# Shaping an antibody against a DUF7716 domain

The target is a bacterial DUF7716 domain-containing protein: MKLRDVLLKSEELDENDVVFAMKPWSLETEAKVVSFAPGDFVPRFLQDDLFEYFLEAPLIADIRSQITDEGGDPEEVLRILLYYAENDAFLQR

The starting binder is an antibody Fv: VH: EVKLVESGEGLVKPGGSLKLSCAASGFTFSDYGMSWVRQTPEKRLDWVAYISKPGDATYYADTVKGRFTISRDNARNTLYLQMSSLKSEDTAMYYCTREDRGSPIYRMDVWGTGTTVTVSS VL: DIVMTQSQKFMSTSVGDRVSVTCKASQNVHRRVAWYQQKSGQSPKVVIYSASYRYSGVPDRFTGSGSGTDFTLTISNVQSEDLAEYFCHQKHLGLSTFGGGTKLEIK

The two are predicted to dock like this:
């Protein structure tokens, strides 16, 4: 599953879903969605050490909402999610 | 050994300026976002500013916006805080912090020993 | 800005007891809360991140809980070396704030 496709359908994610992706991160990299029970430990890497924690569903939803409210289009949201996952920040607007 | 060491302590009058530095060693500096956090004389912790790994995104606490500038030199493994228009309420111990990206939250996993800034008439 | 409130500034306890430090966020921060311990004369150190995960080397008597707006740091079987000030911290959407701190005193 491509990271792009997971993020485009992010409104379908459950609140307990966590996105993992293969480095180097691009919208075309492979991604997995894994659900964790509330309070369960979420690892940095999945068992194969190929898929690293990208972002959790609640954070993706909050970022999407903020950028959309600021007038961002869907492609801009995807680029910003990618930057945020790498940098824990938004670029200055 | 992972280490952060601040410098640039000073006694400054209100309206003055001061530049703090933080030297990083024992890790790949450019792999981490960085923050400045200050501790007031009343022991309250106030986050001051954050800078992203490449240095192209910054955030500031409202109390310092327009007066302070965070910057970094990844080639020299150094974080900076340029402070201007200093006020008495800026008096604090200033810590440099490393922010590590862990699942699913970021944390300040390494703190420096701190450097003191005193602003008084 | 998101305000983090620690309503108890001081707490007294005895060695072997169980104590809970609370923190309330002014808006939903999900699980993006960390807890810092600061002993006298030292820099703060992270003990809990992501609301409930112990940082490396932290004893398992430290547990964190909560999500959304209400967060708790619990220390079971309190030891004399747990004498410190404890701060909650949030980082939601790049903005960072600390609680006012709770000083734990050992009788």
């Amino acid at each position: 599953m491509k990271l792009r496709d997971v993020l485009l359908k992010s409104e379908e994610l459950d609140e307990n879903d966590v996105v993992f992706a293969m480095k180097p991160w691009s919208l075309e990299t492979e991604a997995k969605v894994v659900s964790f029970a509330p309070g369960d430990f979420v690892p940095r890497f999945l068992q194969d050490d190929l898929f690293e924690y990208f972002l959790e569903a609640p954070l993706i939803a909050d970022i999407r909402s903020q950028i959309t409210d600021e007038g961002g289009d869907p492609e801009e949201v995807l680029r910003i999610l990618l930057y945020y996952a790498e940098n824990d920040a938004f670029l200055q607007r | 050994e992972v280490k952060l060491v601040e410098s640039g302590e000073g006694l400054v009058k209100p309206g003055g300026s001061l530049k703090l530095s933080c030297a990083a060693s024992g890790f790949t500096f450019s792999d981490y976002g960085m923050s400045w956090v200050r501790q007031t004389p009343e022991k309250r912790l106030d986050w001051v500013a954050y800078i992203s790994k490449p240095g192209d995104a910054t955030y500031y606490a409202d109390t310092v916006k327009g007066r302070f500038t965070i910057s970094r030199d990844n080639a020299r493994n150094t974080l900076y805080l340029q402070m201007s228009s200093l006020k008495s309420e800026d008096t604090a111990m200033y810590y440099c912090t490393r922010e590590d990206r862990g699942s699913p939250i970021y944390r300040m996993d390494v703190w420096g020993t701190g450097t003191t800034v005193t602003v008084s008439s | 800005d998101i305000v983090m409130t620690q309503s108890q500034k001081f707490m007294s306890t005895s060695v072997g007891d169980r104590v809970s430090v609370t923190c309330k966020a002014s808006q939903n921060v999900h699980r993006r809360v960390a807890w810092y311990q600061q002993k006298s004369g030292q820099s703060p150190k992270v003990v809990i991140y992501s609301a409930s995960y112990r940082y490396s080397g932290v004893p398992d008597r430290f547990t964190g809980s909560g999500s959304g707006t209400d967060f708790t740091l619990t220390i079971s079987n309190v030891q004399s070396e747990d004498l410190a000030e404890y701060f909650c911290h949030q980082k939601h959407l790049g903005l960072s704030t600390f609680g006012g701190g709770t000083k734990l005193e050992i009788k």

The site combines target helices (around Asp62 and Tyr83 to Asn87), strand residues (Tyr53, Glu56) and loops (Asp40 to Arg44, Asp88 to Gln92). It mixes acidic side chains with hydrophobic ones such as Leu59, Ile63 and Phe90.

Numbering is sequential along each chain. Binder residues are marked heavy or light, and unmarked residues are the target's. Each candidate is compared with the template, the best design so far. Nothing here was made or tested; all structures and outcomes are computed.

## 1. Heavy Tyr50Pro + Asp56Glu + Tyr106Leu + light Tyr49Phe

Heavy Tyr50 hydrogen-bonds to the Asn87 backbone and heavy Asp56 to Tyr83. Heavy Tyr106 rests on Asp88, while light Tyr49 grazes Phe41. With these swaps, the binder is predicted to grip far worse. No reliable pose emerges, although proline in an antibody strand is a plausible culprit.

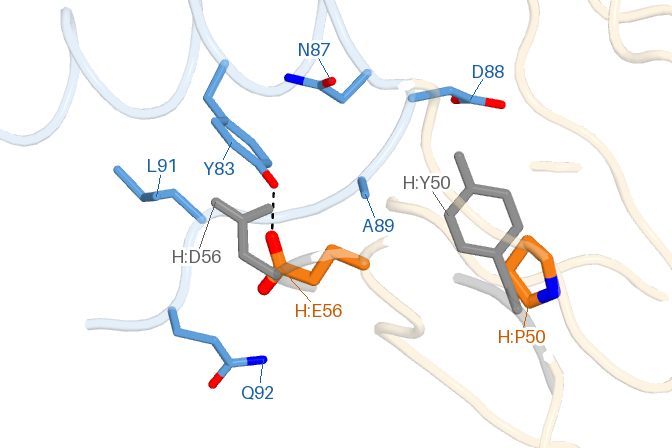
Heavy Asp56Glu and Tyr50Pro near Tyr83 and Asn87, with old side chains gray, new ones orange and target residues blue. These views use one predicted model apiece and draw its polar contacts as dashes; the text counts only contacts that most of the models share.

## 2. Heavy Asp56Ile + light His30Met

Heavy Asp56 bonds to Tyr83, and light His30 to Asp62. Taken together, the swaps appear to strongly disfavor predicted binding. The pose is again uncertain, so the loss of polar partners is only a possible explanation.

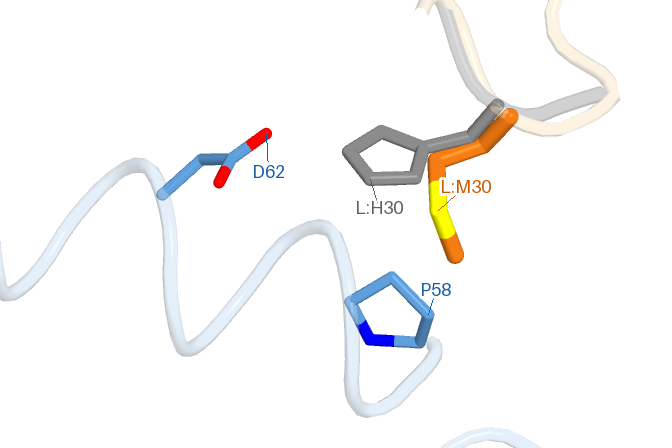
Light His30Met, laid onto the earlier pose, near Pro58 and Asp62.

## 3. Heavy Arg101Lys + Gly102Arg + Ser103Gly + Pro104Tyr

Let's talk about this heavy CDR-H3 stretch. Heavy Arg101 bonds to the backbone of Tyr53, Phe54 and Ala85, and heavy Ser103 to that of Val42 and Pro43. Heavy Gly102 and Pro104 lie by Tyr53. The swaps are predicted to hurt binding. Heavy Tyr104 packs against Val42 and Tyr53, but heavy Lys101 disengages and heavy Arg102 approaches positively charged Lys23. Lysine probably cannot reproduce arginine's spread of hydrogen bonds.

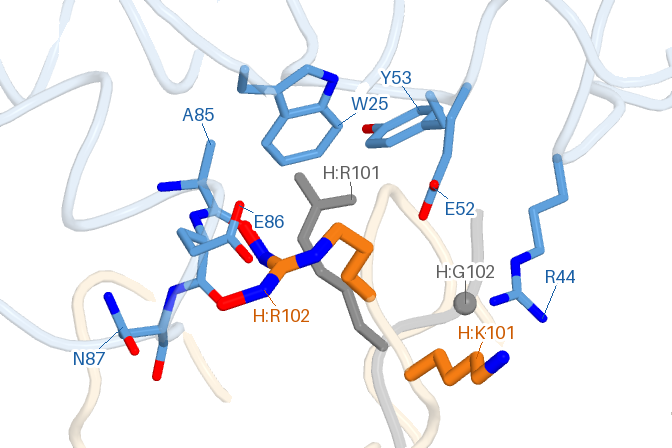
Heavy Arg101Lys and Gly102Arg near Glu52, Tyr53 and Ala85.

## 4. Light His30Arg + Arg32Tyr

Light His30 hydrogen-bonds to Asp62, while light Arg32 forms salt bridges with Glu56 and Asp88. With this pair, the modelled grip improves. Light Arg30 makes a salt bridge with Asp62, light Tyr32 bonds to Glu56 while covering Leu59, and light Arg31 now pairs with Glu56. The loop seems better matched to this acidic yet partly greasy patch. Both swaps enter the template.

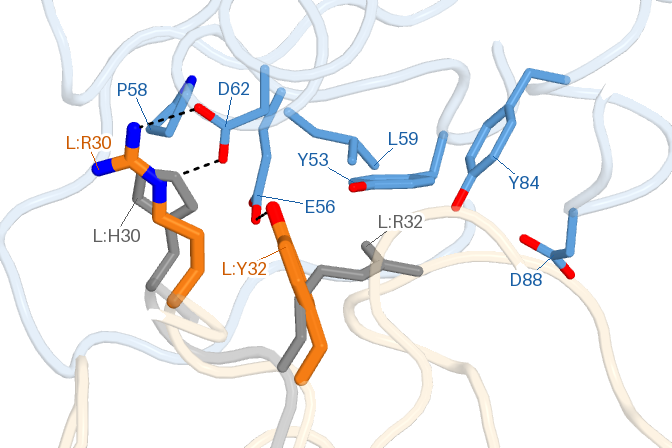
Light Arg32Tyr and His30Arg near Glu56, Leu59 and Asp62.

## 5. Heavy Tyr59Thr + Ile105Tyr

Heavy Tyr59 touches Ala89 and bonds to the Phe90 backbone; heavy Ile105 leans on Arg44. Together, the swaps appear neutral for predicted binding. Heavy Tyr105 reaches the backbone of Val42 and Pro43, while heavy Thr59 only brushes Ala89. Gain and loss may cancel, and the template stays.

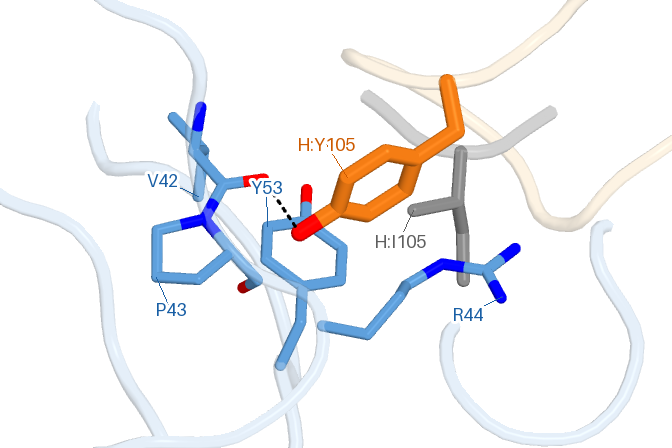
Heavy Ile105Tyr near Val42, Pro43, Arg44 and Tyr53.

## 6. Heavy Ser52Thr + Tyr59Phe + light Tyr32Asn + Tyr53Glu

Consider these swaps, each at a hydrogen-bonding position: heavy Ser52 bonds to Tyr83, heavy Tyr59 to Phe90, light Tyr32 to Glu56, and light Tyr53 to the Asp40 and Val42 backbone. They are predicted to hurt binding badly. Heavy Thr52 keeps its bond, but heavy Phe59 and light Glu53 merely pack, and light Asn32 loses contact. The missing tyrosine hydroxyls probably matter.

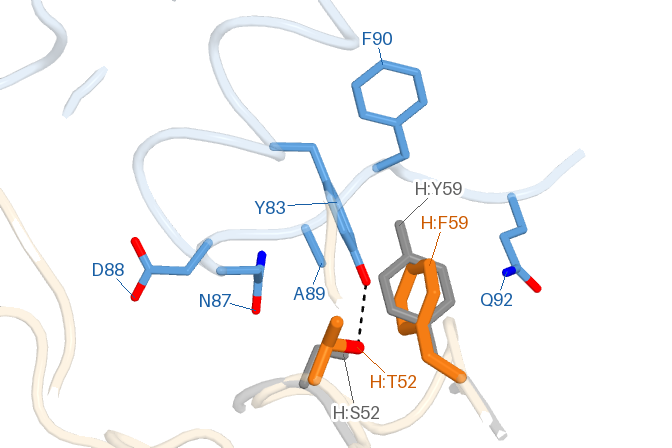
Heavy Tyr59Phe and Ser52Thr near Tyr83, Asn87 and Phe90.

## 7. Light Arg30Lys + Gly94Leu

Light Arg30 pairs with Asp62, and light Gly94 skims Tyr84 and Asp88. With these swaps, the predicted grip is far worse. Light Lys30 keeps the salt bridge and light Leu94 packs against Tyr84 and Asp88 to Phe90, but heavy Tyr50 and Ser52 release Asn87. The added bulk may displace them.

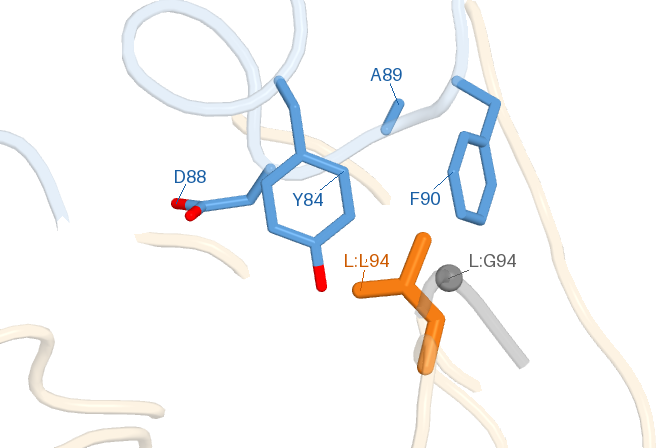
Light Gly94Leu near Tyr84, Asp88, Ala89 and Phe90.

## 8. Heavy Ser52Asn + light Arg31Lys + Tyr32Arg + His92Tyr

Heavy Ser52 bonds to Tyr83, light Arg31 and Tyr32 engage Glu56, and light His92 bonds to Asp62. As a set, the swaps appear to disfavor modelled binding. Light Arg32 pairs with Glu56 and light Tyr92 retains Asp62, but light Lys31 disengages. Heavy Asn52 bonds to Asn87 instead, and heavy Lys53 loses Glu86. These losses may outweigh the gains.

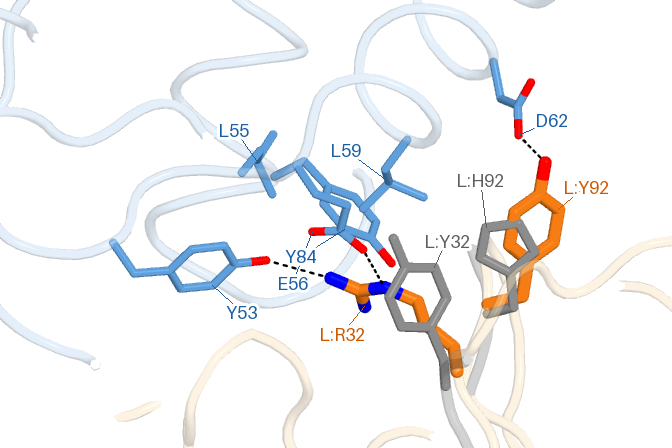
Light Tyr32Arg and His92Tyr near Glu56, Leu59 and Asp62.

## 9. Heavy Ser52Ala + Asp100Thr + light Tyr32Phe + Leu93Phe

Let's look at this combination. Heavy Ser52 bonds to Tyr83, heavy Asp100 pairs with Arg44, light Tyr32 bonds to Glu56, and light Leu93 nestles against Ile63 and Phe90. The swaps are expected to hurt binding greatly. Light Phe93 extends to Gln66 but drops a backbone bond to Tyr84, and the other new residues make only glancing contact. Lost polar interactions are a likely cost.

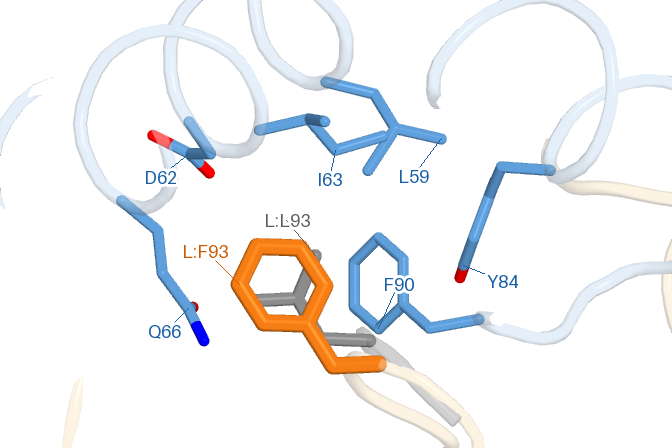
Light Leu93Phe near Ile63, Gln66 and Phe90.

## 10. Heavy Ser52Met + Pro54Tyr

Heavy Ser52 contacts Tyr83 and Asn87, which heavy Pro54 just grazes. With this pair, the computed grip is far worse. Heavy Met52 packs against both and Ala89, heavy Tyr54 finds no partner, and heavy Asp56 and Ala57 stop packing on Tyr83. Large side chains may distort this loop, though the contacts don't settle it.

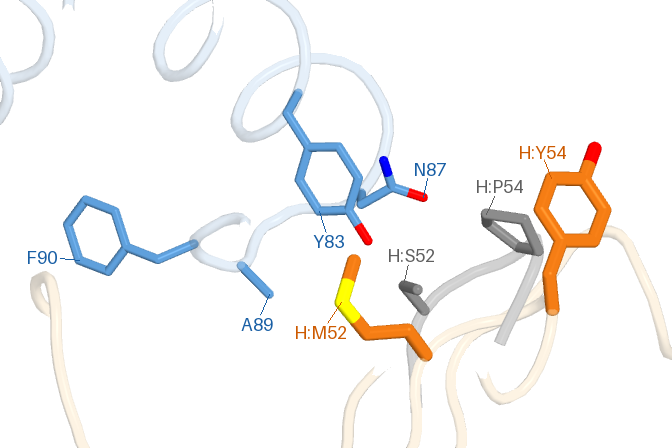
Heavy Ser52Met and Pro54Tyr near Tyr83, Asn87 and Ala89.

## 11. Heavy Arg101Tyr + light Tyr32His

Heavy Arg101 bonds to the target backbone, and light Tyr32 contacts Glu56 and Leu59. Jointly, the swaps appear to sharply disfavor predicted binding. Heavy Tyr101 only brushes Arg44, and light His32 keeps its Glu56 bond without the packing. Either loss could be responsible.

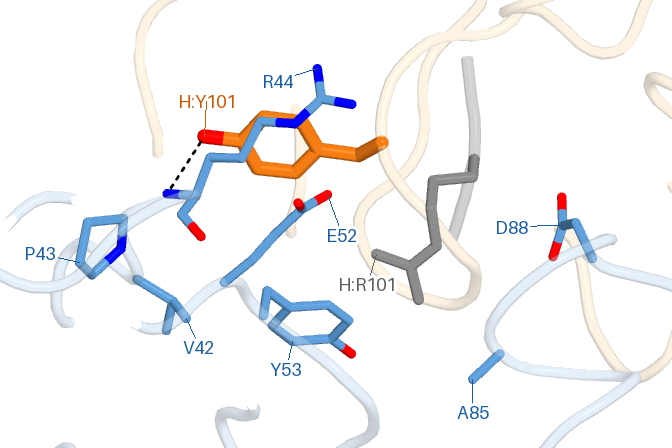
Heavy Arg101Tyr near Arg44, Tyr53 and Ala85.

## 12. Light Tyr53Arg + Leu93Asn

Let's turn to light Tyr53, which holds the Asp40 loop, and light Leu93, which sits against Ile63 and Phe90. Swapping them is predicted to hurt binding severely. The pose moves, with light Arg53 bonding to the Ala37 and Asp40 backbone and light Asn93 hardly touching. Asparagine probably suits that hydrophobic patch poorly.

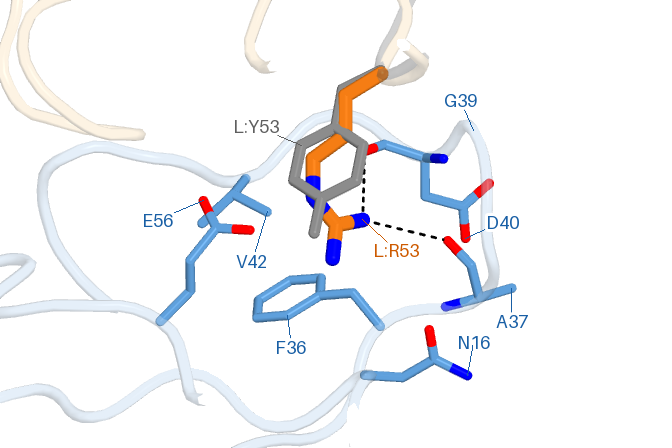
Light Tyr53Arg near Ala37, Asp40 and Val42, with the old binder laid onto the new pose.

## 13. Light Arg31Gly + Leu93Phe

Light Arg31 pairs with Glu56, and light Leu93 contacts Asp62, Ile63 and Phe90. With these swaps, the modelled grip is far worse. Light Gly31 touches nothing steadily, and although light Phe93 packs more widely, light His92 loses Asp62. The ring may crowd its neighbor, adding to the lost salt bridge.

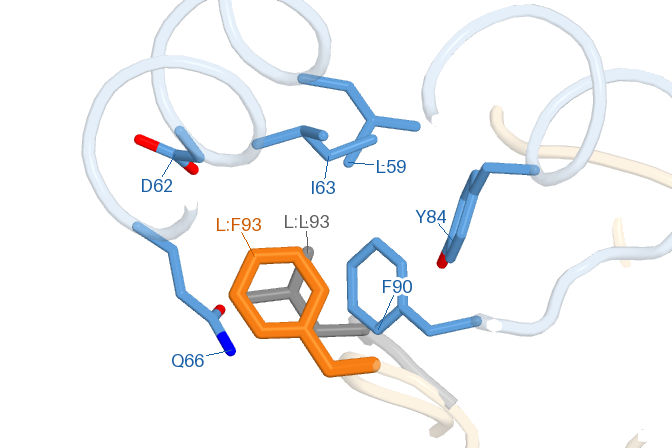
Light Leu93Phe near Asp62, Ile63, Tyr84 and Phe90.

## 14. Heavy Arg101Gln + light Arg31Gln

Heavy Arg101 bonds to the target backbone, and light Arg31 pairs with Glu56. Taken together, the swaps appear to disfavor predicted binding. Heavy Gln101 contacts Arg44 and Asp88 instead, while light Gln31 hydrogen-bonds to Glu56. Neutral amides probably serve this acidic surface less well.

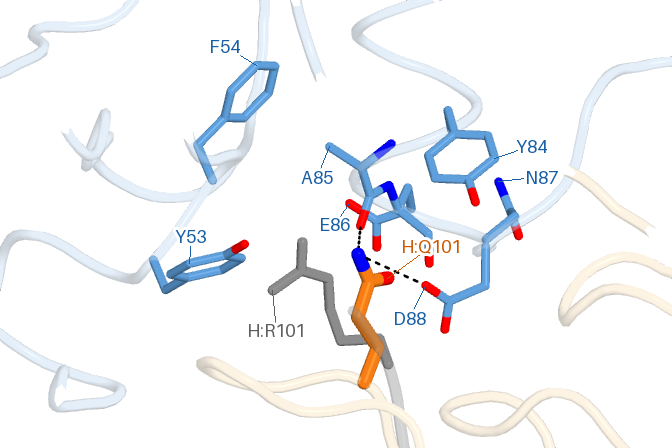
Heavy Arg101Gln near Tyr53, Ala85 and Asp88.

## 15. Heavy Ser52Ile + light His92Tyr

Let's talk about heavy Ser52, which contacts Tyr83 and Asn87, and light His92, which bonds to Asp62. The swaps are predicted to help binding. Heavy Ile52 packs on Asn87 and light Tyr92 keeps the Asp62 bond. Bonds to Tyr83 disappear, while heavy Lys53, Tyr59 and Arg101 gain packing, perhaps reflecting a snugger fit. Light Tyr92 also featured in candidate 8, so context seems to matter. Both swaps join the template.

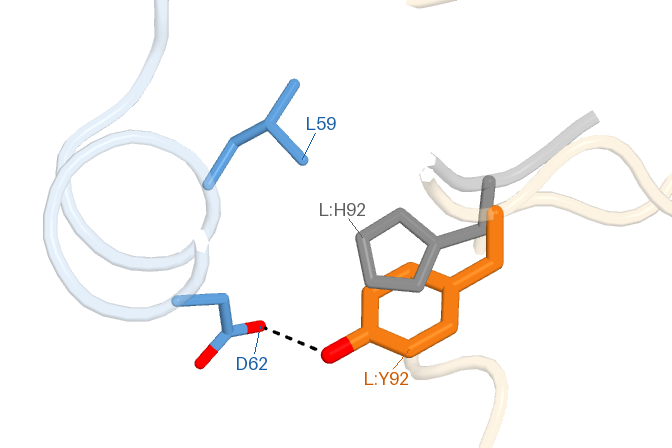
Light His92Tyr near Leu59 and Asp62.

## 16. Light Tyr53Lys + Tyr92Gln

Light Tyr53 contacts Asp40 and Phe41, and light Tyr92 bonds to Asp62. With this pair, the predicted grip is far worse. Light Lys53 keeps a backbone bond to Asp40, but light Gln92 disengages and the pose shifts. The rings may help seat the light chain.

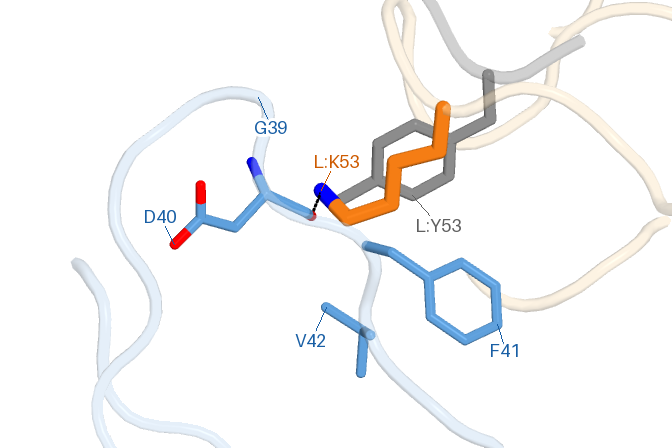
Light Tyr53Lys near Asp40, Phe41 and Val42.

## 17. Heavy Pro54Val + Ser103Ala + Pro104Tyr + Ile105Lys

Heavy Pro54 grazes Asn87, heavy Ser103 bonds to the Pro43 backbone, heavy Pro104 rests on Val42 and Tyr53, and heavy Ile105 has no steady partner. Together, the swaps appear to favor predicted binding. Heavy Ala103 packs against Val42 and Tyr53, heavy Tyr104 reaches Val18, and heavy Lys105 lies along Tyr53 and Leu59 to pair with Asp88. Heavy Val54 makes no lasting contact. The new packing and salt bridge probably contribute, though heavy Tyr104 did not rescue candidate 3. All four swaps are kept.

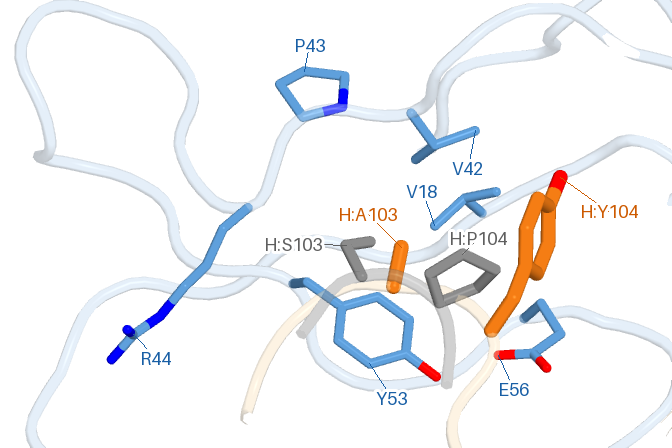
Heavy Pro104Tyr and Ser103Ala near Val18, Val42 and Tyr53.

## The final design

Candidate 17 is the overall best, predicted to bind far better than the start: VH: EVKLVESGEGLVKPGGSLKLSCAASGFTFSDYGMSWVRQTPEKRLDWVAYIIKVGDATYYADTVKGRFTISRDNARNTLYLQMSSLKSEDTAMYYCTREDRGAYKYRMDVWGTGTTVTVSS VL: DIVMTQSQKFMSTSVGDRVSVTCKASQNVRRYVAWYQQKSGQSPKVVIYSASYRYSGVPDRFTGSGSGTDFTLTISNVQSEDLAEYFCHQKYLGLSTFGGGTKLEIK

It combines the swaps from candidates 4, 15 and 17.

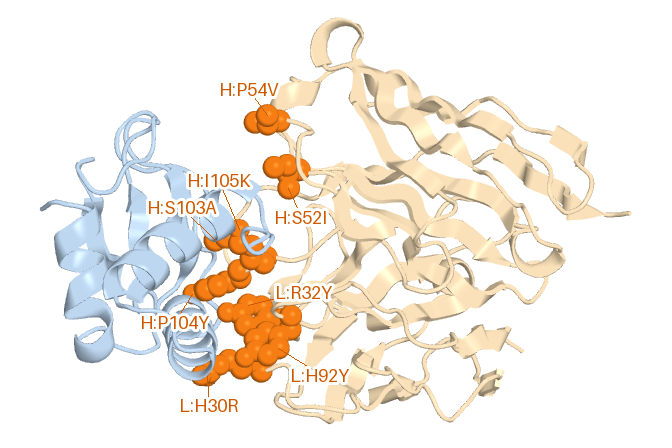
The final complex, with the target pale blue, the binder pale orange and changed side chains as orange spheres.

## What the target wants

Since swaps always came in groups, these preferences are inferences. The predictions favor positive side chains facing the target's acids: light Arg30 at Asp62, heavy Lys53 at Glu86, heavy Lys105 at Asp88 and heavy Arg101, which ends up paired with Glu52.

They also favor tyrosines that combine packing with a hydrogen bond: light Tyr32 at Glu56, light Tyr53 at the Asp40 loop, light Tyr92 at Asp62 and heavy Tyr59 at Phe90. Hydrophobic contact comes from light Leu93 against Ile63 and Phe90, heavy Ile52 against Asn87, and heavy Ala103 and Tyr104 around Val42.

The predictions argue against replacing heavy Arg101 or light Arg31, Tyr32 and Tyr53, against enlarging light Leu93 or Gly94, and against making light position 93 polar. Hydrogen bonds to Tyr83 appear dispensable, and extra contacts at one position seem of little use when they dislodge the neighbors.